Side-chain variation in an antibody Fv modelled against an Aspergillus crystallin-domain protein

The starting design is an antibody Fv whose heavy chain (HC) and light chain (LC) sit together across strands and loops of a beta/gamma crystallin 'Greek key' domain-containing protein from Aspergillus. None of the binders described here has been made or assayed, so all structures and effects on binding are predictions.

Target sequence: MYTFRALSLLSTLLLVGLSGASTTTIGIETEEGSRSVQVPLNECHQLGEFEVYGVFISKTCRLFTGVGCTGRTTLLQAGQHSSSEAVYIDSLFCYP

Starting design: VH: QITLKESGPTLVKPTQTLTLTCTVSGFSLTDRGVHWIRQPPGKALEWLGNIKKRGHVYYNAAFMSRLTITKDNSKNQVVLTMNNMDPVDTATYYCARRDYGSYSFDYWGQGTLVTVSS VL: DIQMTQSPSSLSASVGDRVTITCKASQDIGKYLAWYQQKPGKAPKLLIYDASSRATGVPDRFSGSGYGTDFTFTISSLQPEDIATYFCQQAFNSRSTFGQGTKLEIK

The predicted pose of the binder on its target:
């Protein structure tokens, strides 16, 4: 079983209503570099086949090993997360 | 000065196992992975899989049941083994190095044509 | 996996012509697309990475553009030595997928 380890982050509570915010940008780290991916909120999003050592997220996201948000899952809070072994990810769901 | 070179048999009979060796120079296999890519005559390139600097592998699902990639860091060699060869596996086989960041292949071996026939 | 649809499959043009080849990805791949030149019996040669960046030593007449799903490769003034097959590659994720190629000939 592969899991990401979380670094603790302090969240500030400045709530600003931003109409029209429908996506979040996530960072994906692989052995051969990084990718910045724009992901819609509140729906399942297909990433395609990624072999991941780290993610950088600004929203709570659930990562999935299978297509269409299926398979094993990991819930991650906003912040930087890393793994010493590659974690395969194919889809994700990010919350507002 | 970075080079990759494929070597191995050029003729294989159906059902036999293909073994190809990629010998690298100008970089260390502890620093960079190597990818295998093939091209059937007149057809598109097909990515087969890789072996990463830490020794982990990732295979194209279409081939994973028949494919093994290994390496020997001290010999600068990466080895492709493909079981149960069929005439449709006739192709030029390349080893290549993927560029960090862009994921493009900026260094290729010259390729070796493998013919699978009786 | 991410499918790459390349067009046209073949193209005949005169020296000095502007040549345009396109690739379409089956999903958003951002800027992460490469273009290759391949001459008969040779390995592919990288021309363009990150959709629009020329690889070292590649002449200015070769260019690329696009973002997301639709990408264009252009030779601004075709030269005799540009006879080759040209491929695109999605370079977005851990797997690689290639277009089927455009065979370019000089009339």

Numbering runs sequentially along each chain and follows no antibody scheme. Binder residues carry the prefix HC or LC, and unprefixed residues belong to the target.

The HC gathers around target E32, which forms a salt bridge with HC R98 and hydrogen bonds with HC H35 and the backbone of HC G101. Target R35 lies against HC Y103 and LC Y32 and bonds to the backbone of both chains. The LC's third binding loop, CDR-L3, runs along target E49, F50 and E51. Each candidate is built on the best design so far, the incumbent, and judged against it.

The first candidate combines HC D99->N with LC A91->S and ranks lower than the starting design. HC D99 only grazes target E32, while LC A91 bonds to R35 through its backbone. Serine could in principle keep that bond, but the candidate cannot be placed reliably on the target, so the contacts do not explain the loss. Neither change is kept.

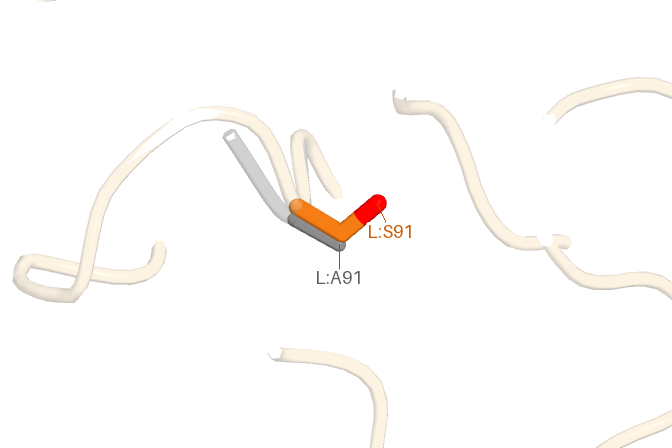
LC A91->S is laid onto the earlier pose, with the old side chain gray and the new one orange; target residues, blue in close-ups, are too distant to appear here. Only one of the repeated predictions is pictured each time, with dashes for its possible hydrogen bonds; the description keeps to bonds found in a majority of the models.

HC N50->R brings a large predicted loss and is discarded. The asparagine, in CDR-H2, lies just within reach of target E32. An arginine might seem a natural partner for that acid, yet no dependable pose emerges. Its long, charged side chain may be hard to accommodate where HC H35 and HC R98 already engage the glutamate.

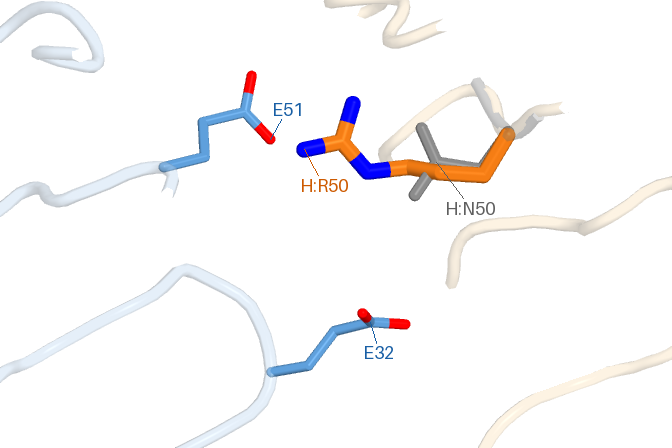
HC N50->R is laid onto the earlier pose beside target E32 and E51.

With HC R98->K and LC R95->N together, the ranking is essentially unchanged and the incumbent stays. The lysine preserves the packing and salt bridge with target E32, suggesting that either positive side chain can serve there. The asparagine gives up the salt bridge to E49 and rests against F50, while LC F92 gains contact with L47. These shifts may offset one another.

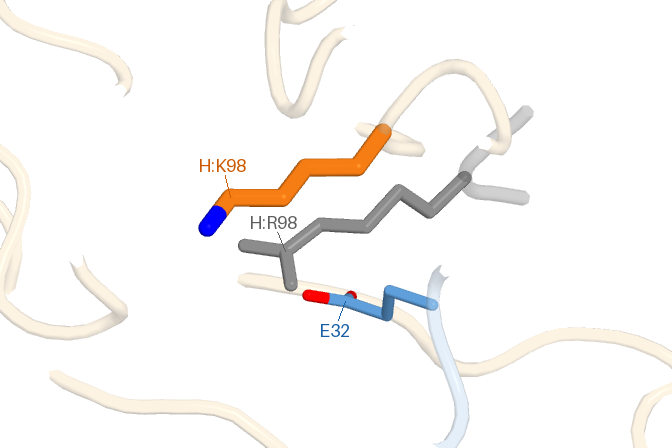
HC R98->K is shown with target E32.

LC Q27->V yields a predicted gain and becomes the incumbent. In CDR-L1, the glutamine's hydrogen bond to the backbone of target L47 gives way to valine packing against Q46, and LC F92 now reaches L47. The added packing may outweigh the lost bond in this setting, since an exposed hydrogen bond must compete with water.

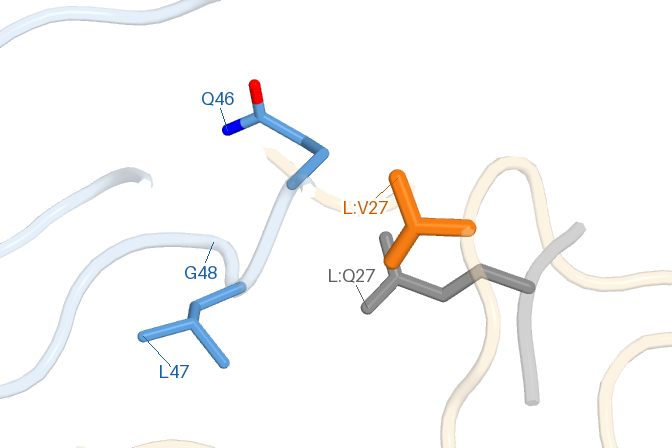
LC Q27->V is shown with target Q46, L47 and G48.

The candidate carrying LC G30->E ranks higher, and the change is carried forward. Glycine at this CDR-L1 position makes no lasting contact. Glutamate lies against target V37 and Q38 and hydrogen bonds to the Q38 backbone, while LC R95 picks up packing against E49. The benefit plausibly comes from extending the interface along the target strand, as the new acid forms no salt bridge.

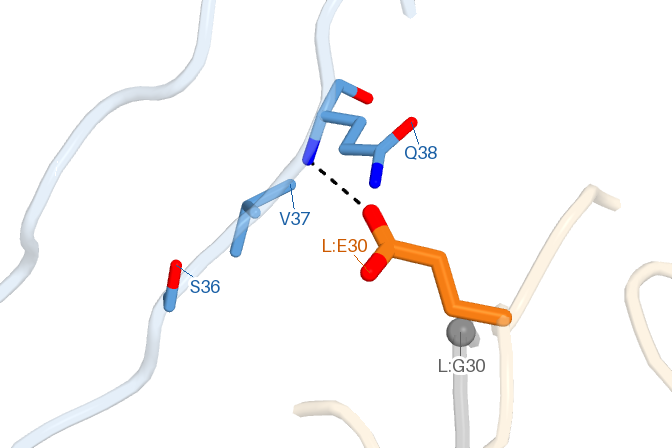
LC G30->E appears alongside target S36, V37 and Q38.

HC H56->S is expected to give a stronger binder and joins the incumbent. The histidine, in CDR-H2, only brushes target Y53, and the serine is similarly marginal against E31 and Y53. A small polar residue may fit this edge more easily, but the contacts offer no clear explanation.

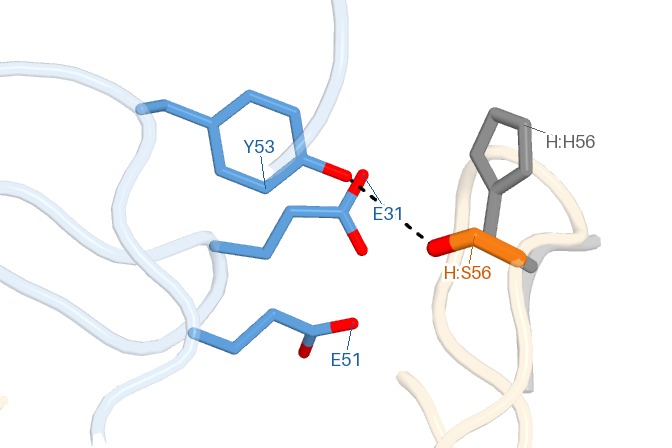
HC H56->S is shown near target E31, E51 and Y53.

A predicted loss follows from HC Y100->S, so the tyrosine stays. Its ring, in CDR-H3, covers target E32 and G33, which serine scarcely reaches. HC Y103 also loses its packing against E32 and its bond to the G33 backbone. The ring therefore seems both to supply contact surface and to steady the rest of its loop.

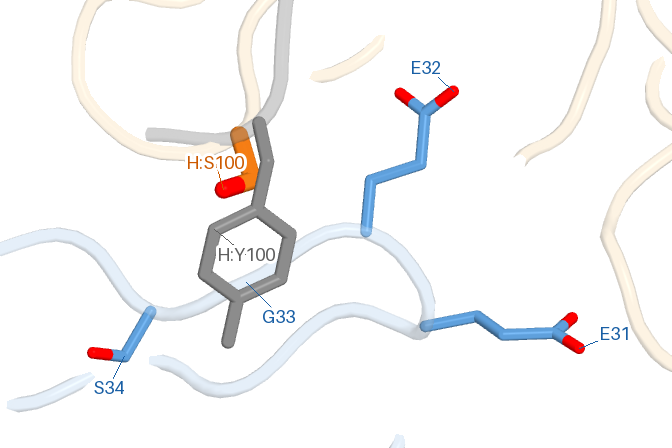
HC Y100->S is drawn with target E31, E32, G33 and S34.

Pairing HC H35->P with LC Y32->H produces a candidate that ranks far lower and is set aside. In the incumbent, HC H35 bonds to target E32, while LC Y32 lies against R35 and bonds to the S36 backbone. Proline cannot reproduce the histidine's bond and may distort the backbone, and histidine has less reach than tyrosine. The new pose is too uncertain to interpret, and either change could be responsible.

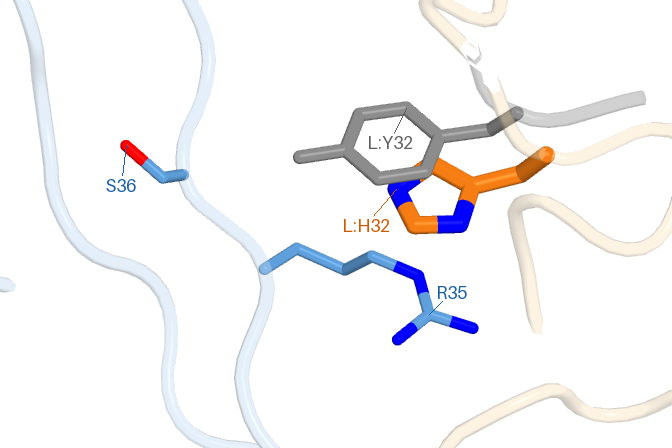
LC Y32->H is shown with target R35 and S36.

HC G101->D is expected to make a much weaker binder, and glycine is retained. The backbone bond to target R35 survives, but the backbone-to-backbone bond with E32 disappears. HC R98 and HC Y103 both lose packing against E32, and the latter also loses its bond to G33. CDR-H3 may need a conformation that glycine adopts easily, and an added acid could also be repelled by E32.

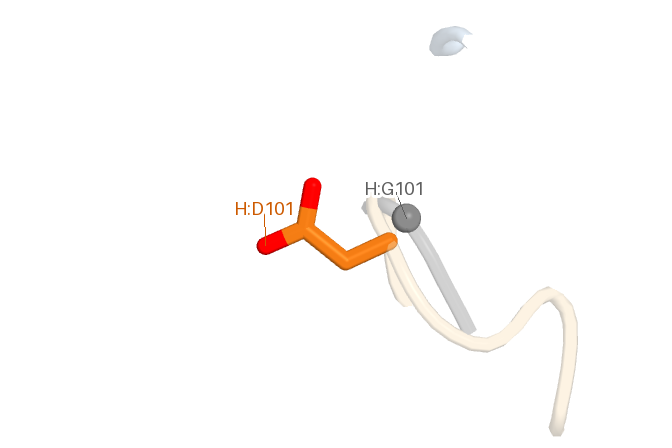
HC G101->D is shown with the old binder laid onto the new pose and no target residue near enough to draw.

LC E30->N and LC S94->V together incur a large predicted loss, and both are dropped. The asparagine only skims target S36, giving up the glutamate's hold on V37 and Q38. LC S94 packs against F50 and E51 and bonds to the backbones of E49 and E51, whereas valine hardly engages them. The HC R54 salt bridge to E31, HC Y58 packing against E51 and the LC N93 bond to L47 also vanish. This suggests a shift across both chains, though neither change can be singled out.

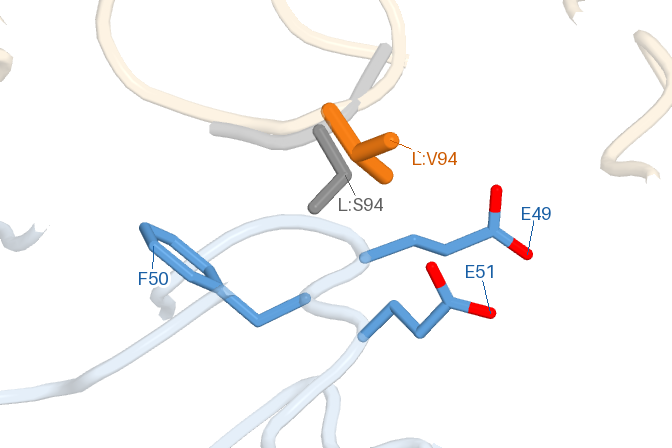
LC S94->V is shown with target E49, F50 and E51, the old binder laid onto the new pose.

HC Y58->K ranks about level with the incumbent and does not replace it. The tyrosine, in CDR-H2, bonds to target E49 and lies against E49, E51 and Y88. Lysine keeps only the E51 contact, while HC Y103 gains packing against G33. A positive charge near this acidic patch may compensate for the missing ring, although no salt bridge appears.

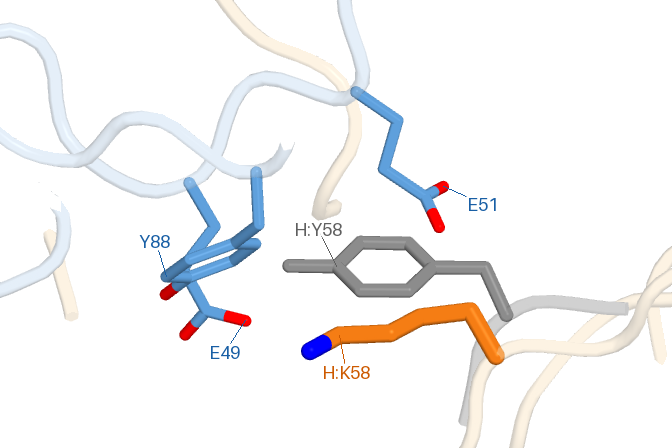
HC Y58->K is drawn with target E49, E51 and Y88.

The candidate with HC S56->F and LC S94->F ranks far lower, leaving the incumbent in place. HC S56 has only glancing contact with target E31 and Y53, whereas LC S94 fits closely against the backbone from E49 to E51. No trustworthy pose is found with the phenylalanines. Crowding at LC position 94 would fit both this result and the earlier valine, but neither is examined alone.

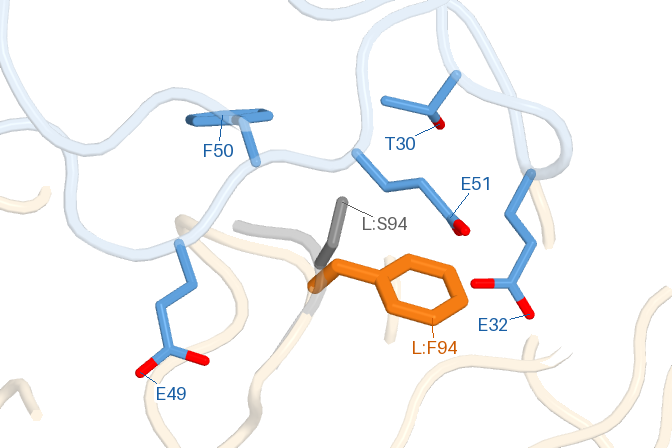
LC S94->F is laid onto the earlier pose among target T30, E32, E49, F50 and E51.

LC R95->H causes a large predicted loss and is not kept. Arginine packs and pairs with target E49, while the shorter, mostly neutral histidine finds no stable partner. Packing also lapses between HC Y58 and E51, LC E30 and V37, and LC F92 and F50, although LC S94 gains a bond to the E49 backbone. Asparagine was tolerated here alongside HC R98->K in an earlier background, so the wider disturbance may matter more than the salt bridge itself.

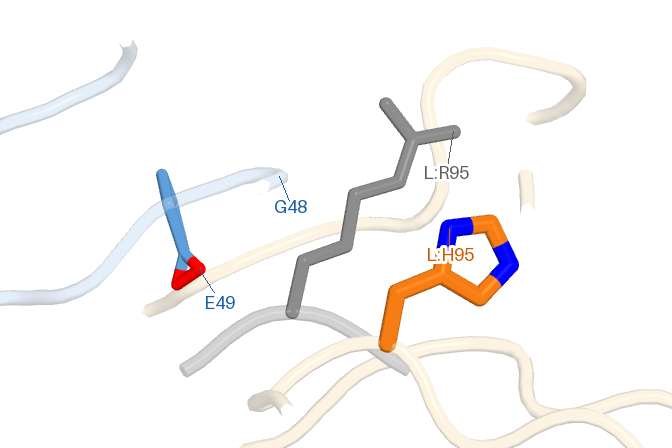
LC R95->H is shown with target G48 and E49.

With LC F92->W, the design is expected to be a much weaker binder, and phenylalanine remains. Tryptophan keeps the backbone bond to target R35 and the contacts with V37 and F50, but packs against R35 in place of L47. The HC R54 salt bridge to E31, the HC Y103 bond to G33 and LC E30 packing against V37 are lost, and LC D1 comes near the like-charged E49. The larger ring appears to unsettle the seating of the whole Fv.

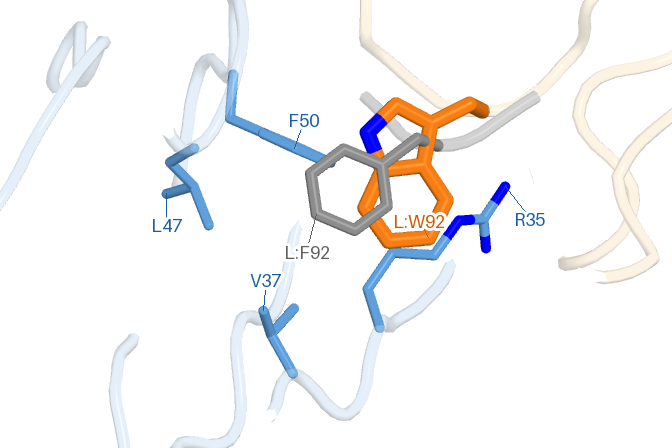
LC F92->W appears among target R35, V37, L47 and F50.

HC Y103->K ranks far lower and is rejected. This CDR-H3 tyrosine lies against target E32 and R35 and hydrogen bonds to T30 and the G33 backbone. The lysine candidate has no reliable pose. A flexible chain probably cannot replace the ring and its hydroxyl, and it would bring positive charge close to R35.

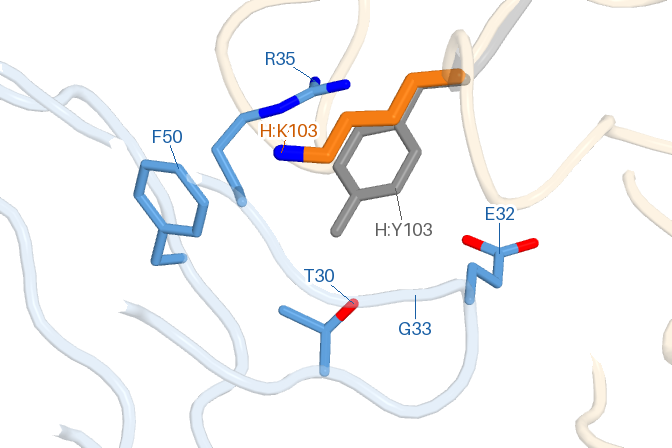
HC Y103->K is laid onto the earlier pose with target T30, E32, G33, R35 and F50.

Combining HC K52->Y with LC V27->Q gives a predicted gain, and both changes are kept. HC K52 contacts target E31 and forms a salt bridge with E51; tyrosine trades that bridge for packing across E31, E32 and E51, and HC Y103 gains contact with G33. LC V27 by now only grazes Q46, and the returning glutamine restores the bond to the L47 backbone. Broader aromatic packing may help, as may the restored bond, but their contributions cannot be separated.

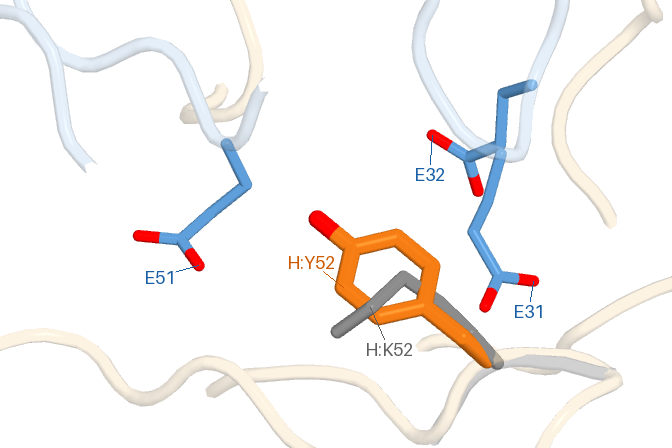
HC K52->Y is shown with target E31, E32 and E51, the old binder laid onto the new pose.

This candidate is the best of the series, ranking far higher than the start with a confidently predicted interface. Its net changes are HC K52->Y, HC H56->S and LC G30->E.

Final design: VH: QITLKESGPTLVKPTQTLTLTCTVSGFSLTDRGVHWIRQPPGKALEWLGNIYKRGSVYYNAAFMSRLTITKDNSKNQVVLTMNNMDPVDTATYYCARRDYGSYSFDYWGQGTLVTVSS VL: DIQMTQSPSSLSASVGDRVTITCKASQDIEKYLAWYQQKPGKAPKLLIYDASSRATGVPDRFSGSGYGTDFTFTISSLQPEDIATYFCQQAFNSRSTFGQGTKLEIK

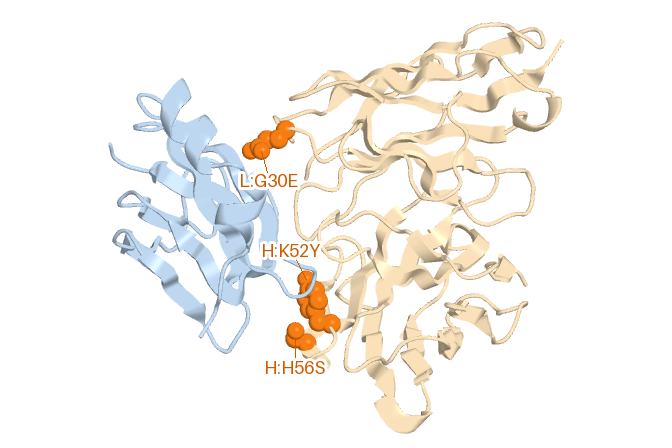
The whole final complex is shown with the target pale blue, the binder pale orange and the side chains that differ from the start as orange spheres.

The predictions favor a binder that closely surrounds target E32 and R35. In CDR-H3 this means tyrosines at HC positions 100 and 103 and glycine at HC position 101, with a positive residue, apparently arginine or lysine, at HC position 98. HC H35 and LC Y32 complete this part of the site and are best retained, although they are only changed as a pair.

Along target V37, Q38 and L47 to E51, the predictions favor glutamate at LC position 30, phenylalanine at LC position 92, probably a small serine at LC position 94, and arginine over histidine at LC position 95. There is more latitude elsewhere: serine is preferred to histidine at HC position 56, HC position 58 accepts tyrosine or lysine, and the best design pairs HC Y52 with LC Q27, though valine also serves at the latter site.

The changes to avoid are extra bulk in the close-fitting part of CDR-L3, removal of the CDR-H3 rings or glycine, and positive charge added merely because the target is acidic, as arginine at HC position 50 and lysine at HC position 103 illustrate. In these models, shape and backbone hydrogen bonding appear to be better guides than charge alone.